Mutating a nanobody against a Bacteroidota thioredoxin domain-containing protein

The starting design is a nanobody (VHH) that sits on a mostly helical face of a thioredoxin domain-containing protein from Bacteroidota. All structures and binding outcomes here are computed, and none has experimental support. Residues are numbered sequentially along each chain, without an antibody numbering scheme.

Target: MLNRIFFLALVLIGTVSVNAQSKSKTDKIAPFSIKLADGKTFTPAELKKGPVILIYFSPDCEHCQHFTKEMVDNYQTLLTDKQVVMVTYLPVDDVKRFEDMFELQNFKNIVVGTEEKTFVVRNYYKVTRFPFVVMYNKLGKQVKTFASGPSFTEVYKTIQDL

Starting design: QVQLVESGGGLVQAGASLRLSCAASGSALNSGAYIMGWYRQAPGKQRELVAAIKNFGGKTNYADSVKGRFTISRDRAKNMVYLQMNSLKPEDTAVYYCNFRLYLSSRRINSWGQGTQVTVSS

Here is the predicted structure of the unmutated complex.
Amino acid sequence: MLNRIFFLALVLIGTVSVNAQSKSKTDKIAPFSIKLADGKTFTPAELKKGPVILIYFSPDCEHCQHFTKEMVDNYQTLLTDKQVVMVTYLPVDDVKRFEDMFELQNFKNIVVGTEEKTFVVRNYYKVTRFPFVVMYNKLGKQVKTFASGPSFTEVYKTIQDL
Amino acid sequence: QVQLVESGGGLVQAGASLRLSCAASGSALNSGAYIMGWYRQAPGKQRELVAAIKNFGGKTNYADSVKGRFTISRDRAKNMVYLQMNSLKPEDTAVYYCNFRLYLSSRRINSWGQGTQVTVSS
Repeated sequence: MLNRIFFLALVLIGTVSVNAQSKSKTDKIAPFSIKLADGKTFTPAELKKGPVILIYFSPDCEHCQHFTKEMVDNYQTLLTDKQVVMVTYLPVDDVKRFEDMFELQNFKNIVVGTEEKTFVVRNYYKVTRFPFVVMYNKLGKQVKTFASGPSFTEVYKTIQDL
Repeated sequence: QVQLVESGGGLVQAGASLRLSCAASGSALNSGAYIMGWYRQAPGKQRELVAAIKNFGGKTNYADSVKGRFTISRDRAKNMVYLQMNSLKPEDTAVYYCNFRLYLSSRRINSWGQGTQVTVSS
């Protein structure tokens, strides 16, 4: 009967190991506050109803530039009914130049802005590669994340099915 | 670095056509978003934009004074940019410069050719 005491002690030790790796904010869009080219601030309160595509990028990233070209080329087919929010950390002048390059000001549902050095969005999603893409359906539920610097081709089908 | 070499300038009569060429070379041509274009400078005037073309999407922009008469185009495979100049006027007389600008790069490269003279006689 000596072994019963040892089994109770092992069970108690085994219950101390707790993981706290829960994704406490996985389903909600980041609480972004981004400065636009015109100096206005854009937050989640200004989002239009419908699906949302949030893109974390850098204007000077070649892959981001190629992604944006392909996105614009497919605007009429895929994006007219969706909110696109493009977030960077570079200065507002880089936002202005990026919008000018791709004429993004012509697309009312594409918003481009900078969080500057706050890194709220970058840290929220733990962004390590550009572009980072996260998508929310019309109910505000997170559908998919592409964290490894996707091409536009890789995200095309998911956008189509939003 | 980008090197730019213009050619195709010369003396022509009013109403004639001329085609300028710009050969570009250098590693920055593979970097991403850039703009190439043509500027001109007449004696006693400031250098002014004539036409520009973006490498992504090929969107063009023209000065009002040349719109409908001049066409910018590119050969991506040869890294060539062209300016087709039709219905030339004496007011088009200038030195024409090819320009390359990295537009979305922290390196901020802005390169100029040596220029080519265009003279339009009445």

In CDR1, the backbones of G32 and A33 hydrogen-bond to target E62 and Q65. In CDR2, F56 lies against target Q65, H66, K69, M101 and F102, while K54 and K59 form salt bridges with target E103. In CDR3, Y103 and L104 cover target R97 and M101, and R108 pairs with target D94. Each design is compared with the working design, the best one so far.

1. G57T is predicted to strengthen binding. The CDR2 glycine only grazes target K69, whereas threonine rests on target F102, plausibly burying more nonpolar surface. Binder K54 also shifts its salt bridge from target E103 to D100. This becomes the working design.

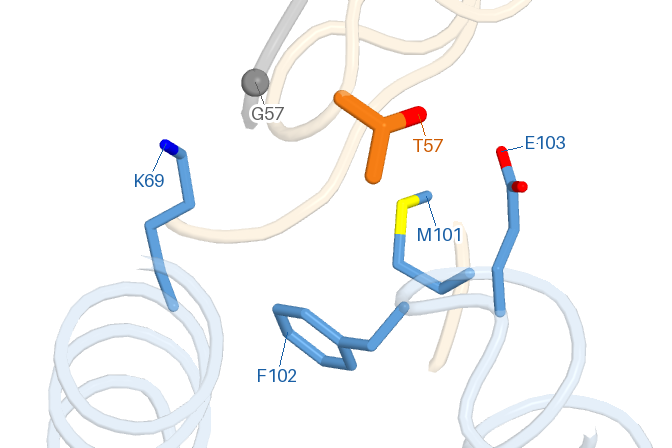
G57T near target K69, M101, F102 and E103, with the old side chain gray, the new one orange and target residues blue. Throughout, dashed lines are the polar contacts of just the one model drawn; the text goes by what most predictions agree on, which may be fewer bonds.

2. With T57S+Y103W+R108Y, the modelled interaction gets much weaker. No reliable pose emerges, so the new contacts are unknown. The mutations trim the side chain touching target F102, enlarge the ring over R97 and M101, and remove a positive charge near R97. Their effects cannot be separated.

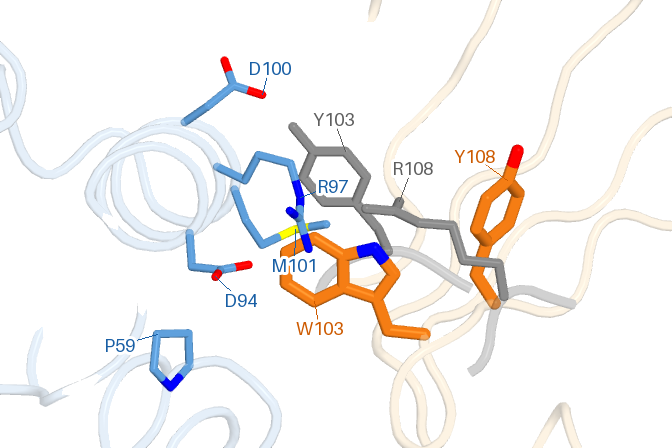
Y103W+R108Y laid onto the earlier pose, near target D94, R97, D100 and M101.

3. G32D is predicted to be tolerated, with no clear gain. The CDR1 aspartate hydrogen-bonds to target H66, which glycine only brushes. Binder S105 gains hydrogen bonds to target D60 and D94, but binder A33 and Y103 lose theirs to Q65 and D100. These changes may cancel, and G32 stays.

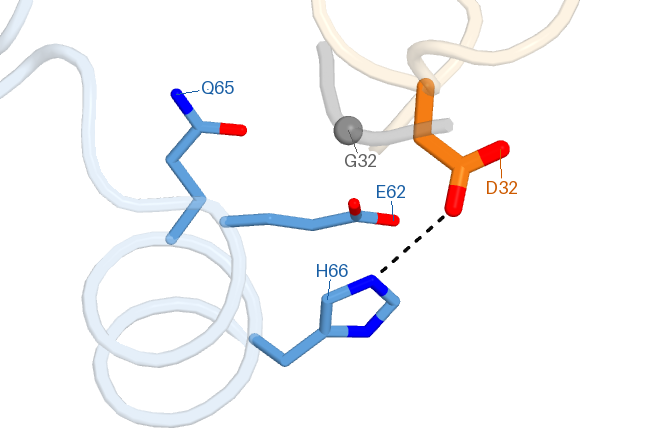
G32D beside target E62, Q65 and H66.

4. N55L+Y103S is predicted to weaken binding greatly. The nanobody cannot be placed with confidence. Binder N55 has little contact with the target, but Y103 covers target R97 and M101 and hydrogen-bonds to D100. Serine is probably too small to replace that packing, though N55L may contribute.

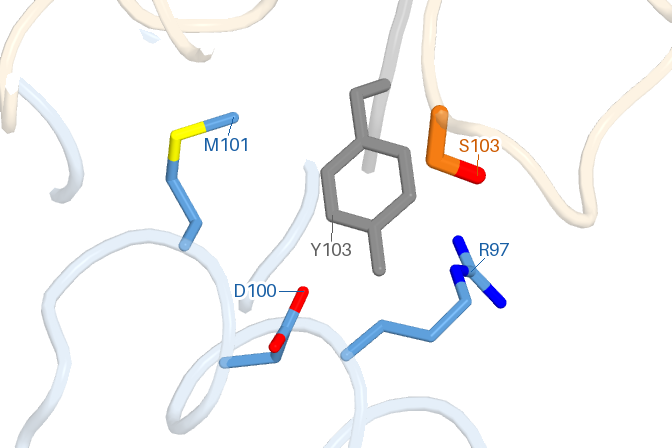
Y103S laid onto the earlier pose, near target R97, D100 and M101.

5. N55S+T57G+R107S is predicted to be very damaging. The pose is uncertain. Returning to glycine removes the threonine that touches target F102, yet the starting design has that glycine too. Binder N55 and R107 make little or no target contact, so the contacts do not explain so large a loss.

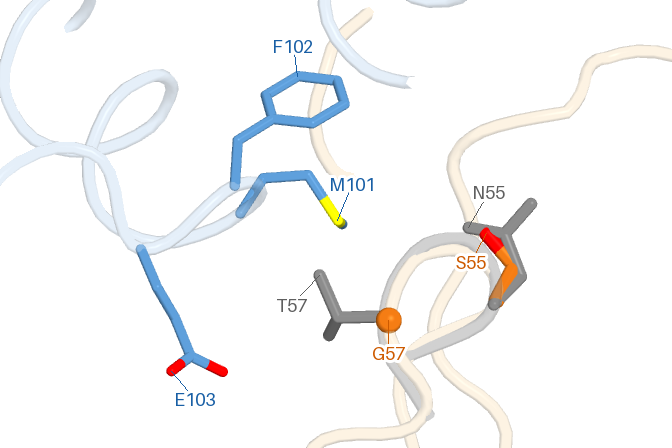
T57G+N55S laid onto the earlier pose, near target M101, F102 and E103.

6. After G32E, the modelled interaction is far weaker. No dependable pose remains. Aspartate is tolerated at this position, so negative charge alone is an unlikely cause. The longer glutamate may fit poorly beside target H66 or bring its charge too near target E62.

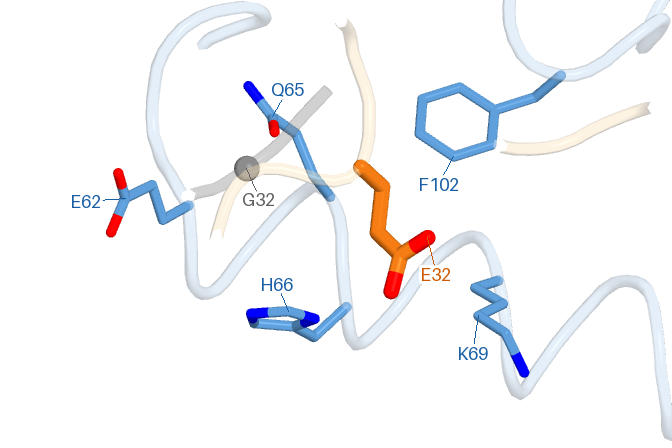
G32E with target E62, Q65, H66, K69 and F102.

7. Y103R is predicted to weaken binding sharply. The tyrosine's packing on target R97 and M101 and its hydrogen bond to D100 disappear, leaving a positive charge close to R97. Repulsion and lost packing probably outweigh the salt bridges that binder K54 and K59 regain with target E103.

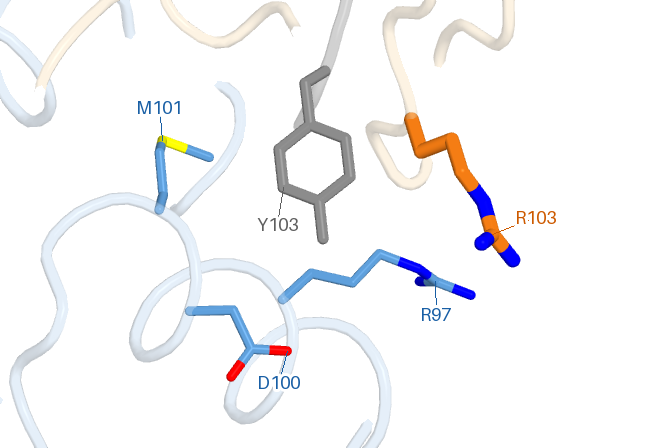
Y103R near target R97, D100 and M101.

8. For F56Y+L104I+S105Y, the modelled interaction weakens greatly. The placement is unreliable. Binder F56 and L104 both pack broadly around target Q65 and M101, where an added hydroxyl or a differently branched chain might not fit. A bulky tyrosine near target D60 is another possible cause.

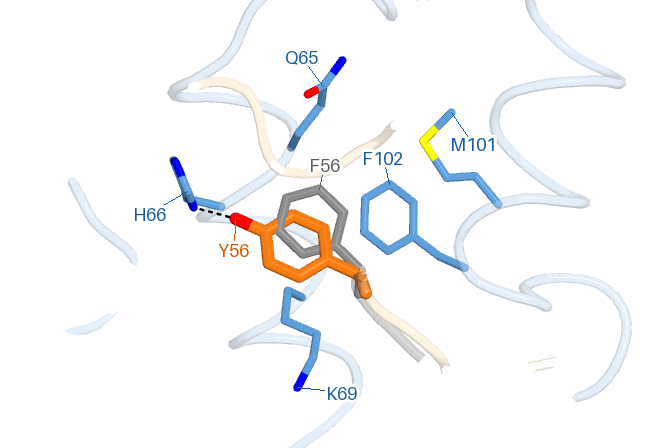
F56Y among target Q65, H66, K69, M101 and F102.

9. A33I+R108S is predicted to be highly damaging. It yields no trustworthy pose. Binder A33 lies against target M101 with its backbone bonded to Q65, so isoleucine may crowd that spot. The loss of the CDR3 arginine could also matter.

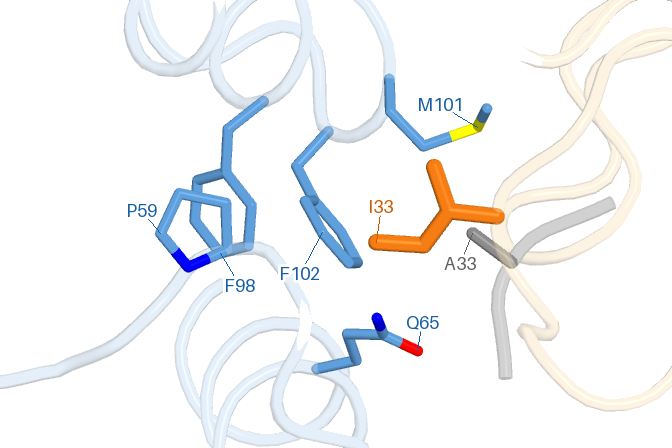
A33I with target P59, Q65, F98, M101 and F102.

10. S105E is predicted to weaken binding severely. The model finds no convincing placement. The CDR3 serine lightly touches target D60, and D94 is nearby, so glutamate would probably be repelled by this acidic patch.

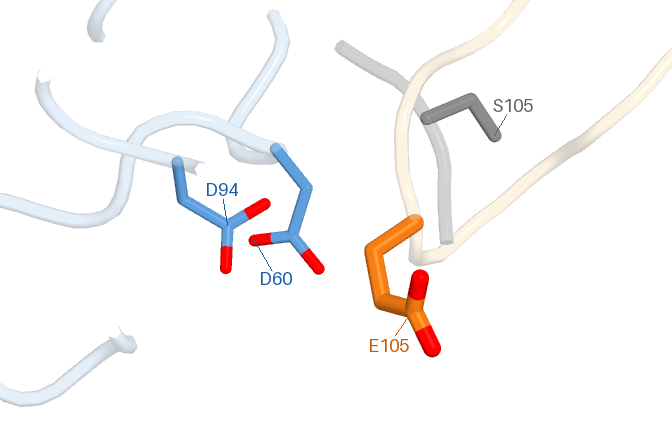
S105E laid onto the earlier pose, near target D60 and D94.

11. G32D+F56L+S106R is predicted to be advantageous. Binder D32 hydrogen-bonds to target H66, and L56 keeps the phenylalanine's contacts except M101, which binder I35 now touches instead of A33. Where serine only skims target D60, R106 lies against it and forms a salt bridge with D94. Positive charge plausibly suits this patch, although no mutation can be credited alone. All three enter the working design.

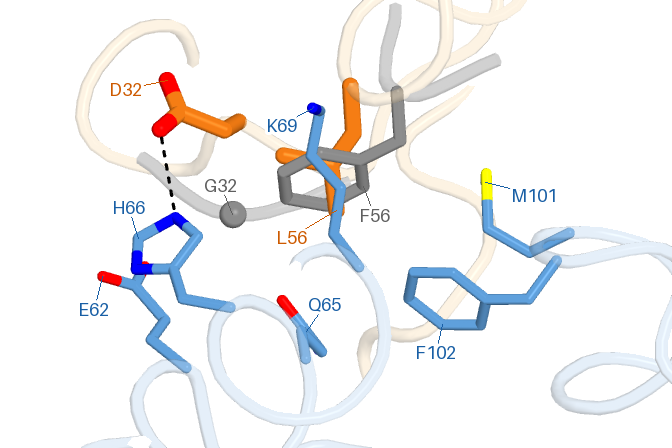
F56L+G32D with target E62, Q65, H66, K69, M101 and F102.

12. Y103F leaves predicted binding about the same. Phenylalanine still covers target R97 and M101 but lacks the hydroxyl that bonds to D100, suggesting that this hydrogen bond is dispensable. The working design keeps tyrosine.

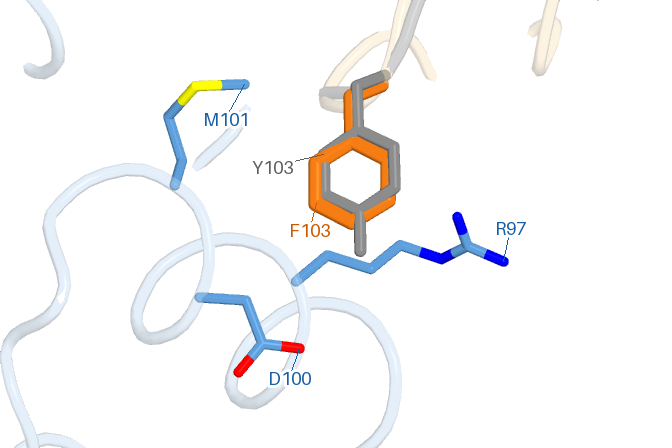
Y103F beside target R97, D100 and M101.

13. With I35W+R106Y, the modelled interaction becomes much weaker. No pose is well supported. Tryptophan may be too large where binder I35 meets target M101, and tyrosine cannot reproduce the arginine's salt bridge with target D94. Either could be responsible.

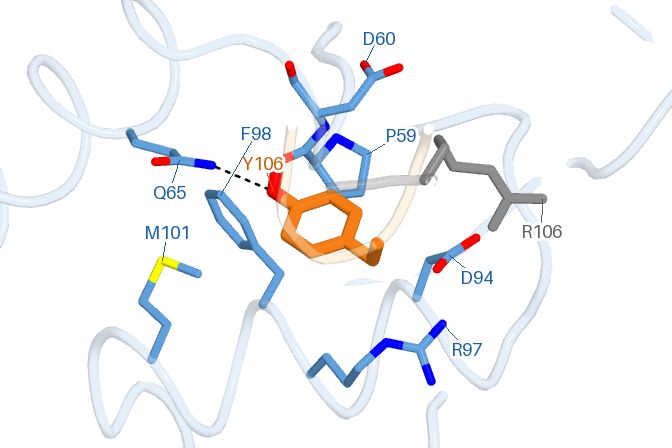
R106Y near target D60, D94, R97 and their neighbors.

14. L56F+Y103V is predicted to be tolerated, without improvement. Binder F56 regains target M101 as I35 loses it, and valine touches R97 and M101 without bonding to D100. Position 103 apparently needs no aromatic ring. Neither mutation is kept.

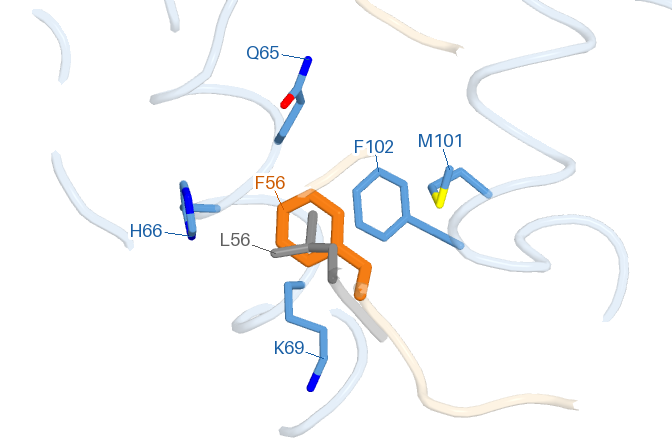
L56F among target Q65, H66, K69, M101 and F102.

15. Y103W makes little difference to the modelled interaction. Tryptophan preserves the tyrosine's contacts with target R97, M101 and D100 and adds hydrogen bonding to R97, to no evident benefit. This hints that the other mutations caused the loss in design 2, although the background differs. Tyrosine stays.

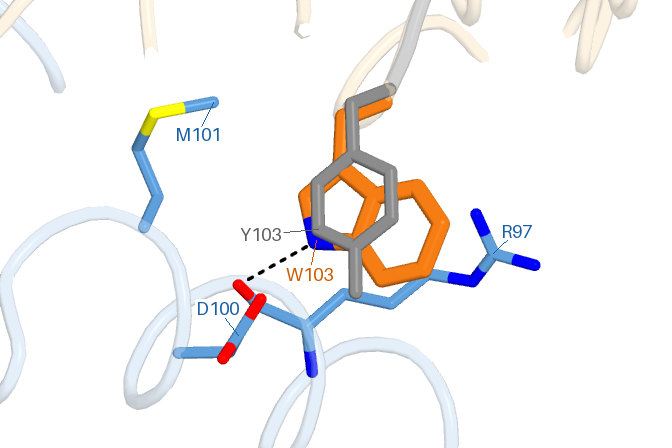
Y103W beside target R97, D100 and M101.

16. A33I+R106N is predicted to be severely damaging. The pose is again uncertain. Asparagine gives up the arginine's salt bridge with target D94, and isoleucine adds bulk near target Q65 and M101. A33I also features in design 9, which makes it suspect, but it is never tested alone.

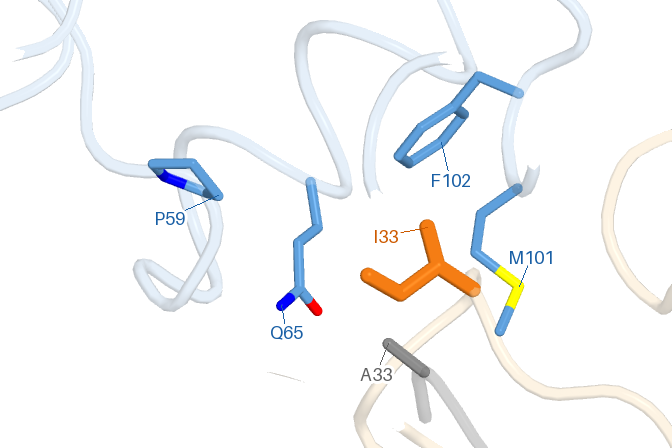
A33I near target P59, Q65, M101 and F102.

17. With T57N+Y103I, the modelled interaction gets stronger. Asparagine leaves target F102 and only grazes K69 and M101, while isoleucine keeps M101 but gives up R97 and D100. Elsewhere, binder D32 settles against target H66 and binder K54 bonds to the M101 backbone. Both gains also appear in design 12 without benefit, so the contacts do not readily explain the improvement. Both mutations are carried forward.

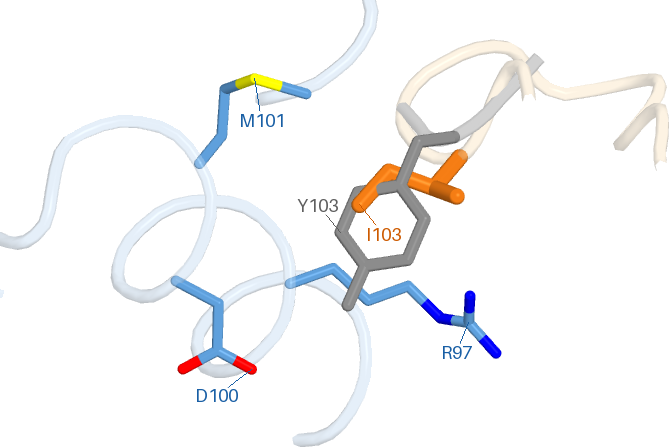
Y103I beside target R97, D100 and M101.

18. I103V+L104W is predicted to weaken binding substantially. Valine touches target R97 instead of M101, and tryptophan loses the leucine's contact with Q65 while spreading to P59 and D60. Since valine is tolerated in design 14, the large ring is the likelier cause, perhaps by distorting the fit around target F98 and M101.

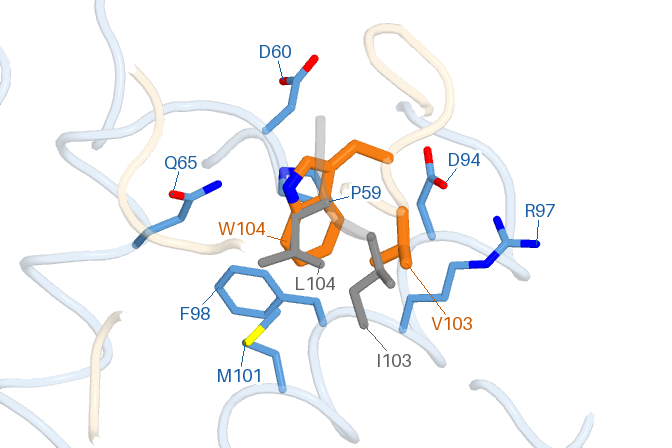
L104W+I103V with target P59, D60, Q65, D94, R97, F98 and M101.

The best overall is design 17, which carries G32D+F56L+G57N+Y103I+S106R relative to the start. It has a confidently modelled interface and is predicted to bind much more strongly than the starting design.

Final design: QVQLVESGGGLVQAGASLRLSCAASGSALNSDAYIMGWYRQAPGKQRELVAAIKNLNGKTNYADSVKGRFTISRDRAKNMVYLQMNSLKPEDTAVYYCNFRLILSRRRINSWGQGTQVTVSS

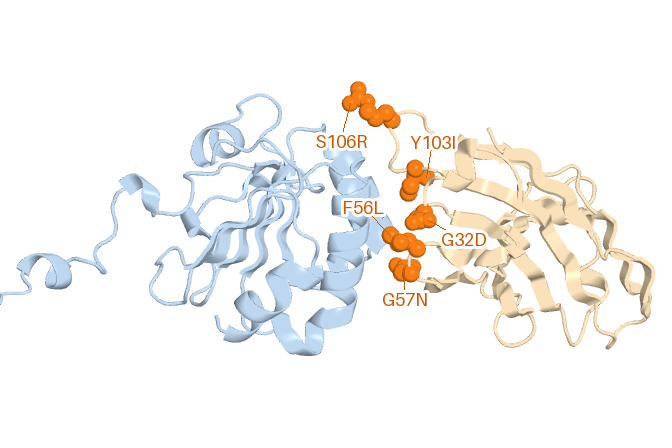
The whole final complex, with the target pale blue, the binder pale orange and side chains that differ from the start as orange spheres.

The predictions favor nonpolar cover for target M101, F98 and F102. Binder I35, I103 and L104 surround M101, with L104 also reaching F98, and L56 lies on F102. Position 56 accepts leucine or phenylalanine, and position 103 accepts varied aromatic or branched hydrophobic side chains, whose hydrogen bond to target D100 appears optional.

Around this center, the predictions favor matched polar groups. Binder S31 hydrogen-bonds to target E62, and the short D32 to target H66. Binder K54 pairs with target E103 and bonds to the backbone of D100 and M101. Arginines face the acidic patch, with binder R106 against target D60 and R108 bridging to D94 despite the nearby R97.

The predictions most clearly disfavor glutamate at binder positions 32 and 105 and arginine at 103. Extra bulk at 33, 35 or 104 and removal of the arginines at 106 or 108 also look risky, though that evidence comes only from combined mutations.